Shaping a helical minibinder against a putative pterin-4-alpha-carbinolamine dehydratase

A protein surface that mixes oily and charged groups poses two problems at once: a binder must cover the hydrophobic side chains closely, yet leave each polar group with either water or a partner. The site considered here, on a putative pterin-4-alpha-carbinolamine dehydratase from Actinomycetota, is such a surface. A helix, a strand and nearby loops present leucines and aromatic rings among amides and charges.

The target sequence, possibly one domain of the protein, is: MGPIDWTEVERPALLRRRFEFPAYQHAQAFLNQLGGLSKQTGLYPDLSFGRTHVSVTVYGSNGATVDDAAREFAVRAAALPAVTVA

The starting design, a 94-residue minibinder, is: SNEKERREALKEIKELLKIVKNPKKSKKEQIEAVKEILSIVERTDFDEEDAGVIWNGAKIVEIALEGGKTFSKNKALAEAYNKVMSHVEKKLSQ

A model of the two together, with the target as the first chain:
């Protein structure tokens, strides 16, 4: 089950979410916090960006399914203090 | 004051960041791309918002390179990359 506001894809197995921010400073804080989460967990998502958005793609570790590690990462990423725009 | 120059520089930096992130590029190609980014940042009078966008793009690439352990394998790249980040952060603190 994909976390709230994440798109779950089966082929390839991934979770994807676009985070929108009011300004670049919020996106900057999010990226700092996300980088820290990656270092803590060893999971490094694929990232893309615009002026005020960050798109995050978390792949399943085995490539076939979205595993618990990917789901936990997605939940924790969405709970980072920088994610306040809703 | 030179909005066209700023937009062209931003566009070039984004393309150079793609080169730095690409694992199929040689060590030399990655280092040269980072040095060119530094050169552009040093000679272009970006406003704070543009410097912030550059920082965010460079941070995304830094996270990817950390995941691939690229900096431990290429110290010259790490040094050049730190100079870019330091220069952009200095512009943001003004």
């Amino acid at each position: 089950m994909g976390p709230i506001d994440w798109t779950e894809v089966e082929r390839p197995a991934l979770l994807r979410r676009r985070f929108e921010f009011p300004a670049y400073q919020h996106a900057q804080a999010f990226l700092n916090q996300l980088g820290g989460l990656s270092k803590q967990t060893g999971l490094y998502p694929d990232l893309s960006f615009g002026r005020t958005h960050v798109s995050v793609t978390v792949y399943g570790s085995n490539g076939a399914t979205v595993d618990d590690a990917a789901r936990e990462f997605a939940v924790r990423a969405a709970a980072l203090p920088a994610v306040t725009v809703a | 004051s030179n909005e066209k120059e700023r937009r062209e520089a931003l566009k070039e930096i984004k393309e150079l960041l793609k080169i730095v992130k690409n694992p199929k590029k040689s060590k030399k190609e990655q280092i040269e791309a980072v040095k060119e980014i530094l050169s552009i940042v040093e000679r272009t009078d970006f406003d704070e918002e543009d410097a912030g966008v550059i920082w965010n793009g460079a941070k995304i690439v830094e996270i990817a390179l950390e995941g691939g352990k690229t900096f431990s394998k290429n110290k010259a790249l790490a040094e050049a990359y730190n100079k870019v980040m330091s220069h952009v952060e200095k512009k943001l603190s003004q």

The binder meets the target mainly through its third helix, which lies against hydrophobic target residues Leu31, Leu47 and Phe49 and also reaches target Tyr24, Tyr44 and Arg51. All structures and binding effects described here are computed predictions, and none has been measured. Each mutant is made from, and compared with, the best design so far, called the reference. Mutations are always in the binder.

1. Ile60 to Tyr, in helix 3, is predicted to impair binding severely. In the reference, the isoleucine rests against target Leu31, Leu47, Ser48 and Phe49, bridging helix and strand. With tyrosine there is no reliable model of the complex. A long, rigid ring ending in a hydroxyl may fit this mostly nonpolar patch badly, but that is only an inference.

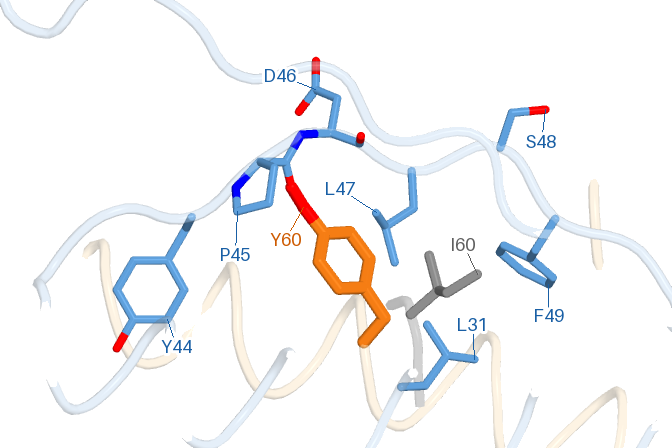
Ile60 to Tyr, with the old side chain in gray, the new one in orange and target residues, including Leu31, Leu47 and Phe49, in blue. Only one of the repeated predictions is pictured each time, with dashes for its possible hydrogen bonds; some don't hold up in repeat predictions, and the text doesn't count them.

2. Ile60 to Tyr together with Gly67 to Phe gives a far poorer predicted binder. Gly67, further along helix 3, only grazes target Tyr44 in the reference. Again the binder cannot be placed with confidence. Since Tyr60 is damaging alone, we learn only that the added phenylalanine does not rescue it.

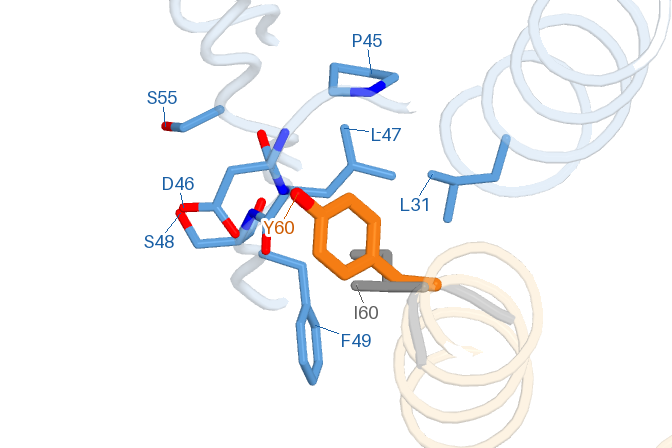
Ile60 to Tyr, with the mutant laid onto the reference pose, near target Leu31, Leu47, Ser48 and Phe49.

3. Asp50 to Tyr, Gly52 to Ala and Glu66 to Leu in helix 3, with Leu92 to Ile in helix 4, are predicted to impair binding. Position 50 gives up its salt bridge to target Arg51 and finds no lasting replacement. Ala52 gains contact with target Tyr24, while Ile92 leaves that ring and only brushes target Gln28. Leu66 lies against target Tyr44, as the glutamate does. The losses may outweigh the gain, but no single mutation can be blamed.

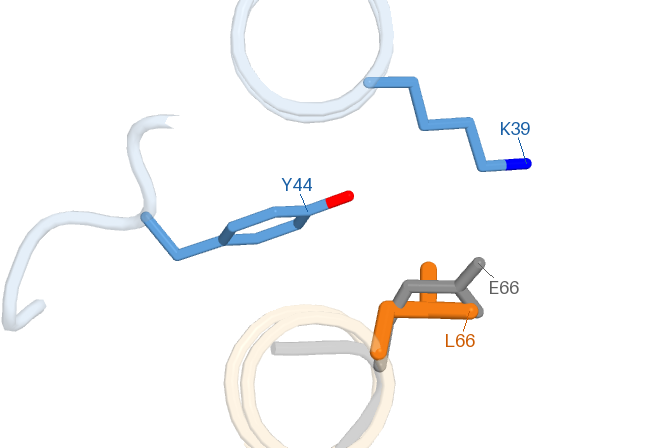
Glu66 to Leu beside target Lys39 and Tyr44.

4. With Glu48 to Leu and Trp55 to His, both in helix 3, the mutant is a much poorer predicted binder. Glu48 lies against target Tyr24 and hydrogen-bonds to it, whereas leucine holds no stable contact. The broad indole of Trp55 covers target Gln28 and Asn32; the smaller histidine hydrogen-bonds to Gln28 but no longer reaches Asn32. Either mutation could be responsible.

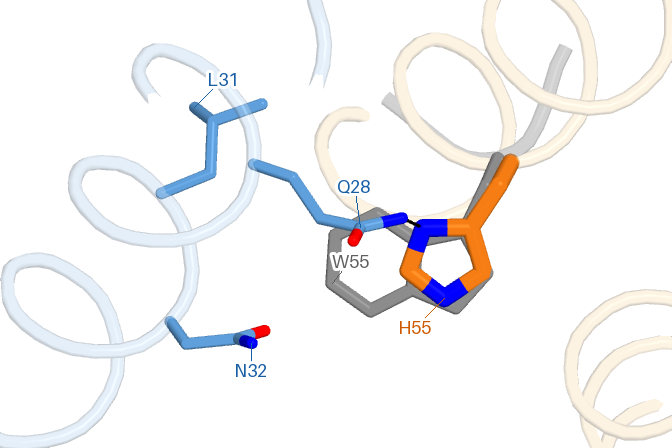
Trp55 to His facing target Gln28, Leu31 and Asn32.

5. Combining Glu48 to Tyr with Glu49 to Met is predicted to impair binding greatly. Both new side chains touch target Tyr24, but the hydrogen bond from position 48 disappears, as does the salt bridge from Glu49 to target Arg51. Binder Trp55 also loses target Asn32. Nonpolar contact seems a poor exchange for these polar pairings.

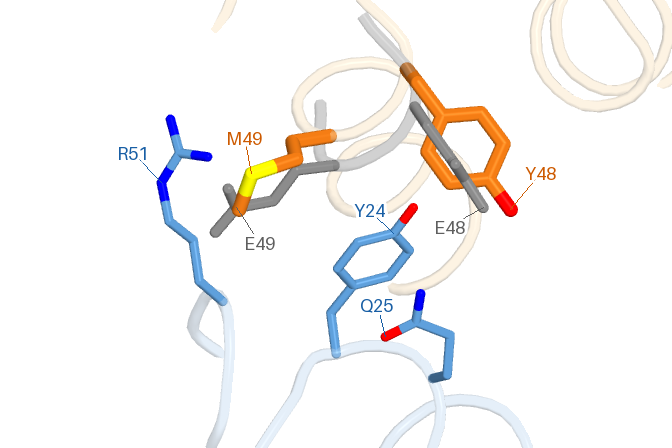
Glu49 to Met and Glu48 to Tyr near target Tyr24, Gln25 and Arg51.

6. Lys21 to Arg in helix 1 and Val53 to Glu in helix 3 leave predicted binding about the same. Arginine preserves the salt bridge to target Asp46. Glu53 forms one with target Arg51, which the valine simply lies against, but binder Asp50 loses its own bridge to that arginine. One carboxylate apparently replaces another, and the starting design remains the reference.

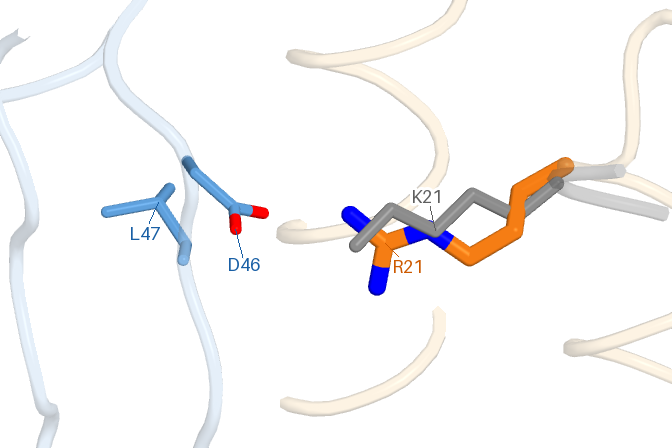
Lys21 to Arg beside target Asp46 and Leu47.

7. Lys59 to Thr, Glu66 to Met, Gly67 to Trp and Leu92 to Tyr make a far poorer predicted binder. In the reference, Lys59 skims target Leu31 and Asn32, Glu66 and more faintly Gly67 meet target Tyr44, and Leu92 meets target Tyr24. The mutant has no trustworthy bound arrangement, so contacts cannot explain the result.

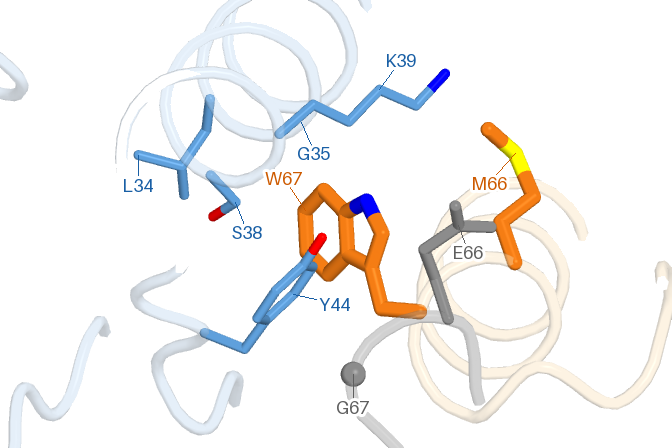
Gly67 to Trp and Glu66 to Met near target Gly35, Ser38, Lys39 and Tyr44.

8. On its own, Glu48 to Tyr is predicted to impair binding. Like the glutamate, tyrosine touches and hydrogen-bonds to target Tyr24, although binder Asn56 slips away from target Gln28. The local contacts offer little explanation. The penalty is smaller than in mutant 5, which suggests that replacing Glu49 adds harm there.

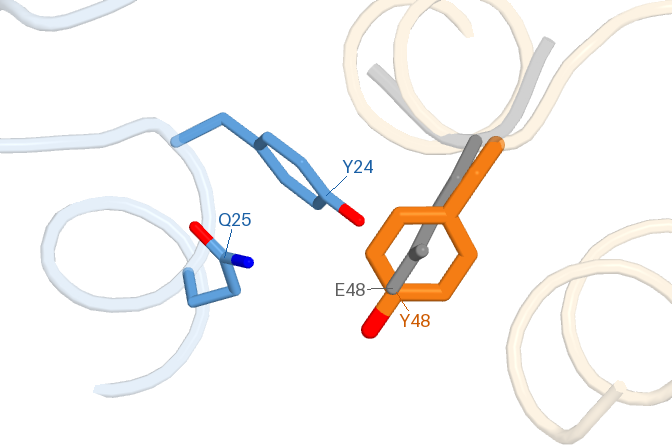
Glu48 to Tyr next to target Tyr24 and Gln25.

9. Glu48 to Arg, Glu49 to Arg, Lys59 to Met and Ile60 to Leu are together predicted to impair binding sharply. No dependable pose emerges. Arg49 puts a positive charge where an acid pairs with target Arg51, and leucine moves the branch point of the side chain facing target Leu31 and Leu47. Repulsion and altered fit are both plausible, but neither is tested separately.

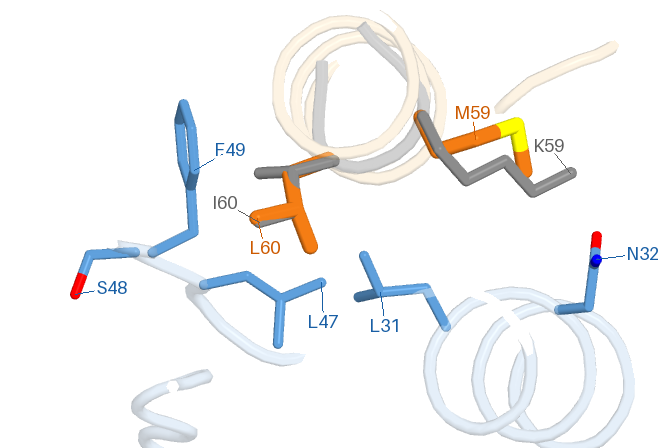
Ile60 to Leu and Lys59 to Met, with the mutant laid onto the reference pose, near target Leu31, Asn32, Leu47 and Phe49.

10. The mutant carrying Lys21 to His, Glu48 to Phe, Gly52 to Leu and Ile60 to Trp is a poorer predicted binder. Its pose shifts. Trp60 keeps target Leu31 and Leu47 but leaves Ser48 and Phe49 for Leu34, Gly35, Tyr44 and Pro45, hydrogen-bonding to the proline's backbone. His21 trades the salt bridge with target Asp46 for a hydrogen bond to the target Tyr44 backbone, and Leu52 covers target Tyr24 as Phe48 largely withdraws. New contacts appear elsewhere, but binder Trp55 loses target Gln28 and Asn32. The added bulk may be accommodated only by moving the binder.

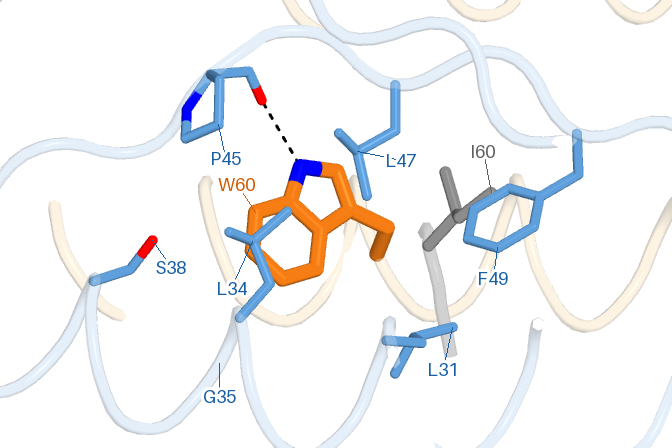
Ile60 to Trp among target Leu31, Leu34, Gly35, Pro45 and Leu47.

11. Glu48 to Lys is predicted to improve binding, and this mutant becomes the reference. The lysine loses the hydrogen bond to target Tyr24 and hardly touches the ring. Further along the helix, however, binder Val53 gains target Phe49 and binder Lys59 settles against target Asn32. The benefit may come from a small adjustment in how the helix sits, since the mutated residue's own contacts do not account for it.

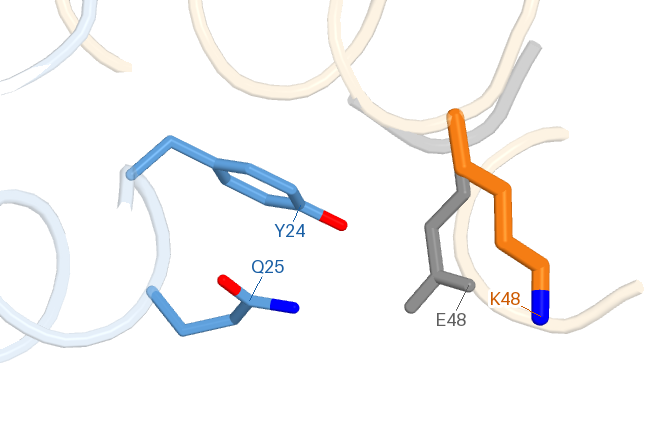
Glu48 to Lys next to target Tyr24 and Gln25.

12. Adding Gly52 to Gln to the Lys48 reference yields a poorer predicted binder. Glutamine lies against target Tyr24, which glycine scarcely reaches, and binder Trp55 and Asn56 gain target Leu31 and Phe49, respectively. Meanwhile target Arg51 loses both its salt bridge with binder Asp50 and its contact with binder Val53. In this setting, the new packing apparently fails to repay those losses.

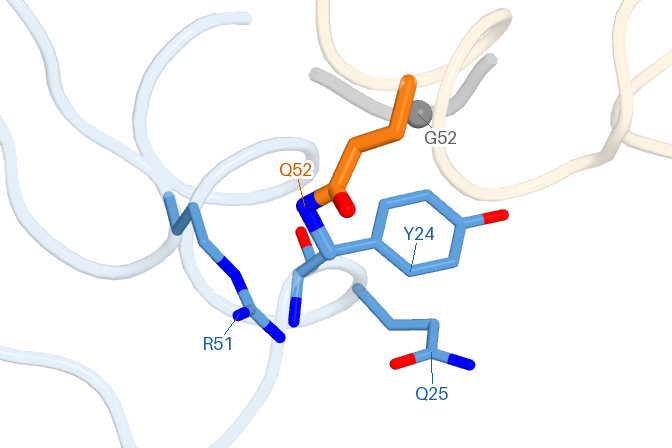
Gly52 to Gln near target Tyr24, Gln25 and Arg51.

13. Lys48 to Glu with Gly52 to Gln is predicted to impair binding. Gln52 again meets target Tyr24, and the same contacts with target Arg51 are lost. The restored Glu48 finds no steady partner, and binder Glu66 no longer lies against target Lys39. Thus neither charge at position 48 is enough for a Gln52 mutant to match the reference.

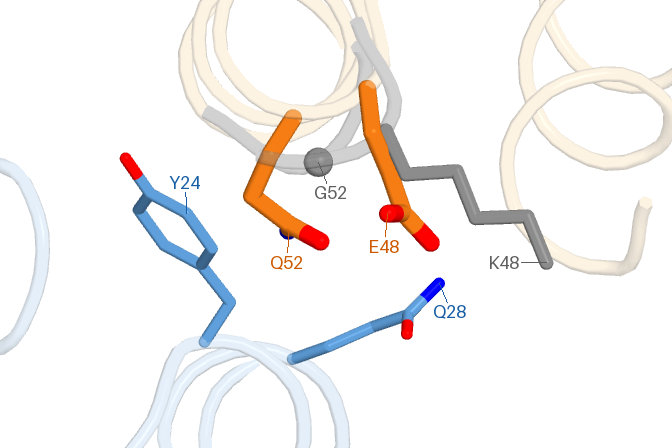
Gly52 to Gln and Lys48 to Glu beside target Tyr24 and Gln28.

14. Gly52 to Gln with Asn56 to Leu gives a better predicted binder, and both mutations join Lys48 in the reference. Asn56 touches target Gln28 and Leu31 and hydrogen-bonds to the target Tyr24 backbone. Leucine instead nestles against target Tyr24, Ala27 and Phe49. Gln52 still meets Tyr24, and the same Arg51 contacts are still lost. Because this mutant differs from mutant 12 only at position 56, leucine earns the credit in this background, probably by burying hydrophobic surface without the cost of stripping water from an amide.

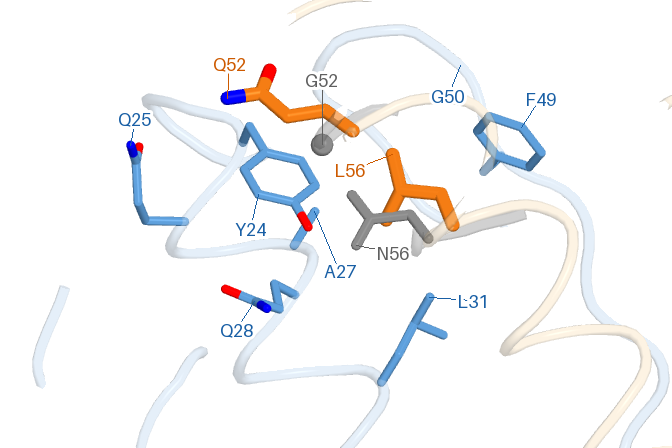
Asn56 to Leu and Gly52 to Gln near target Tyr24, Ala27, Gln28 and Phe49.

15. Trp55 to Phe and Glu66 to Asn are predicted to impair binding heavily. Trp55 spans target Gln28, Leu31 and Asn32 in the current reference, while phenylalanine keeps only Gln28. The shorter, neutral Asn66 loses a salt bridge to target Lys39 and most of the contact with target Tyr44. Binder Lys59, Ile60 and Ile63 also shed contacts, suggesting that this stretch of helix loosens, though the two mutations cannot be separated.

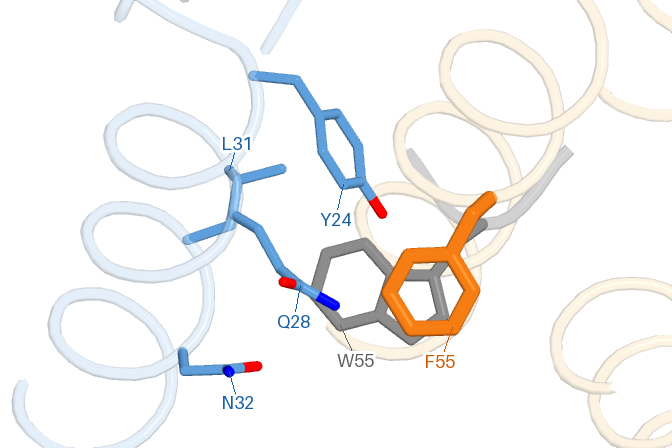
Trp55 to Phe facing target Tyr24, Gln28, Leu31 and Asn32.

16. Ile60 to Phe produces a much poorer predicted binder. The ring retains target Leu31 and Leu47 but reaches toward Leu34 and Pro45, abandoning Ser48 and Phe49. Binder Lys59 loses its hydrogen bond and packing with target Asn32, and binder Ile63 loses target Leu47. Phenylalanine has no hydroxyl, so size and shape now look like the common difficulty for aromatic residues here.

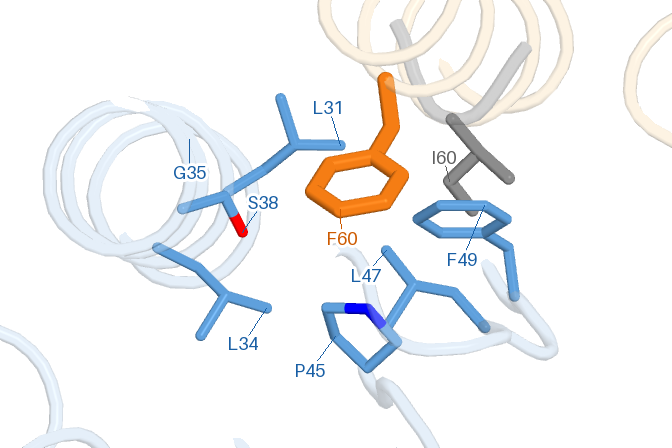
Ile60 to Phe among target Leu31, Leu34, Pro45, Leu47 and Phe49.

17. Gln30 to Arg, Lys48 to Glu, Val53 to Ile and Trp55 to Val are predicted to improve binding, and all are kept. Position 30, in helix 2, has no lasting target contact before or after. Glu48 meets target Tyr24, which Lys48 no longer does, while Ile53 touches target Phe49 less than valine does. Val55 gives up target Leu31 and Asn32, keeps Gln28 and adds Tyr24. Binder Gln52 gains target Arg51 and a hydrogen bond to the target Gly50 backbone, and binder Leu56 gains target Gln28, although binder Glu66 leaves target Tyr44. This part of the helix may seat better, but the gain belongs to the combination.

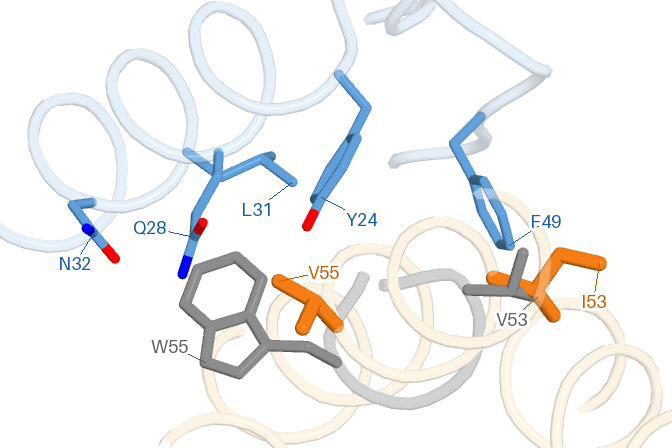
Trp55 to Val and Val53 to Ile near target Tyr24, Gln28, Leu31, Asn32 and Phe49.

Mutant 17 is the best design overall, a far better predicted binder than the start, with a confidently modelled interface. It carries Arg30, Gln52, Ile53, Val55 and Leu56, with position 48 back to its original glutamate.

Its sequence is: SNEKERREALKEIKELLKIVKNPKKSKKERIEAVKEILSIVERTDFDEEDAQIIVLGAKIVEIALEGGKTFSKNKALAEAYNKVMSHVEKKLSQ

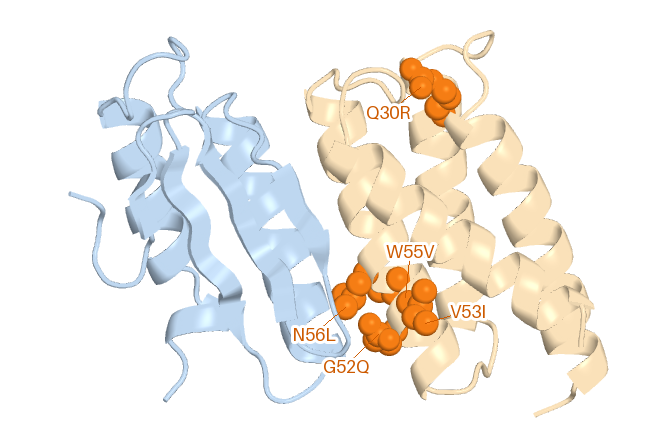
The whole final complex, with the target in pale blue, the binder in pale orange and side chains that differ from the start as orange spheres.

For this target, the predictions favor an aliphatic stripe along binder helix 3. Leu56 covers target Ala27, Gln28, Leu31 and Phe49; Ile60 spans target Leu31 and the strand from Leu47 to Phe49; and Ile63 meets target Leu31, Gly35 and Leu47. The evidence is clearest for leucine over asparagine at 56 and isoleucine over aromatics at 60. Beside this stripe, binder Glu48, Gln52 and Val55 gather around target Tyr24, although Gln52 is favored only alongside Leu56 and Val55 appears only in combination.

Around that core, the favored design supplies matched polar partners. Binder Gln52 hydrogen-bonds to the target backbone at Gly50 and Arg51, Lys59 hydrogen-bonds to target Asn32, and Glu66 pairs with target Lys39. Binder Lys69, Asn74 and Ala76 surround target Asp46, and binder Lys83 reaches the target Phe49 backbone, though none of these four is tested by mutation.

The predictions argue against aromatic rings at binder position 60 and tyrosine at 48. More tentatively, since the evidence comes from combined mutations, they discourage bulk at 67 and removal of the acids at 49 and 66. Above all, they favor side chains that suit the seating of the whole helix, because a contact gained at one position can cost others several turns away.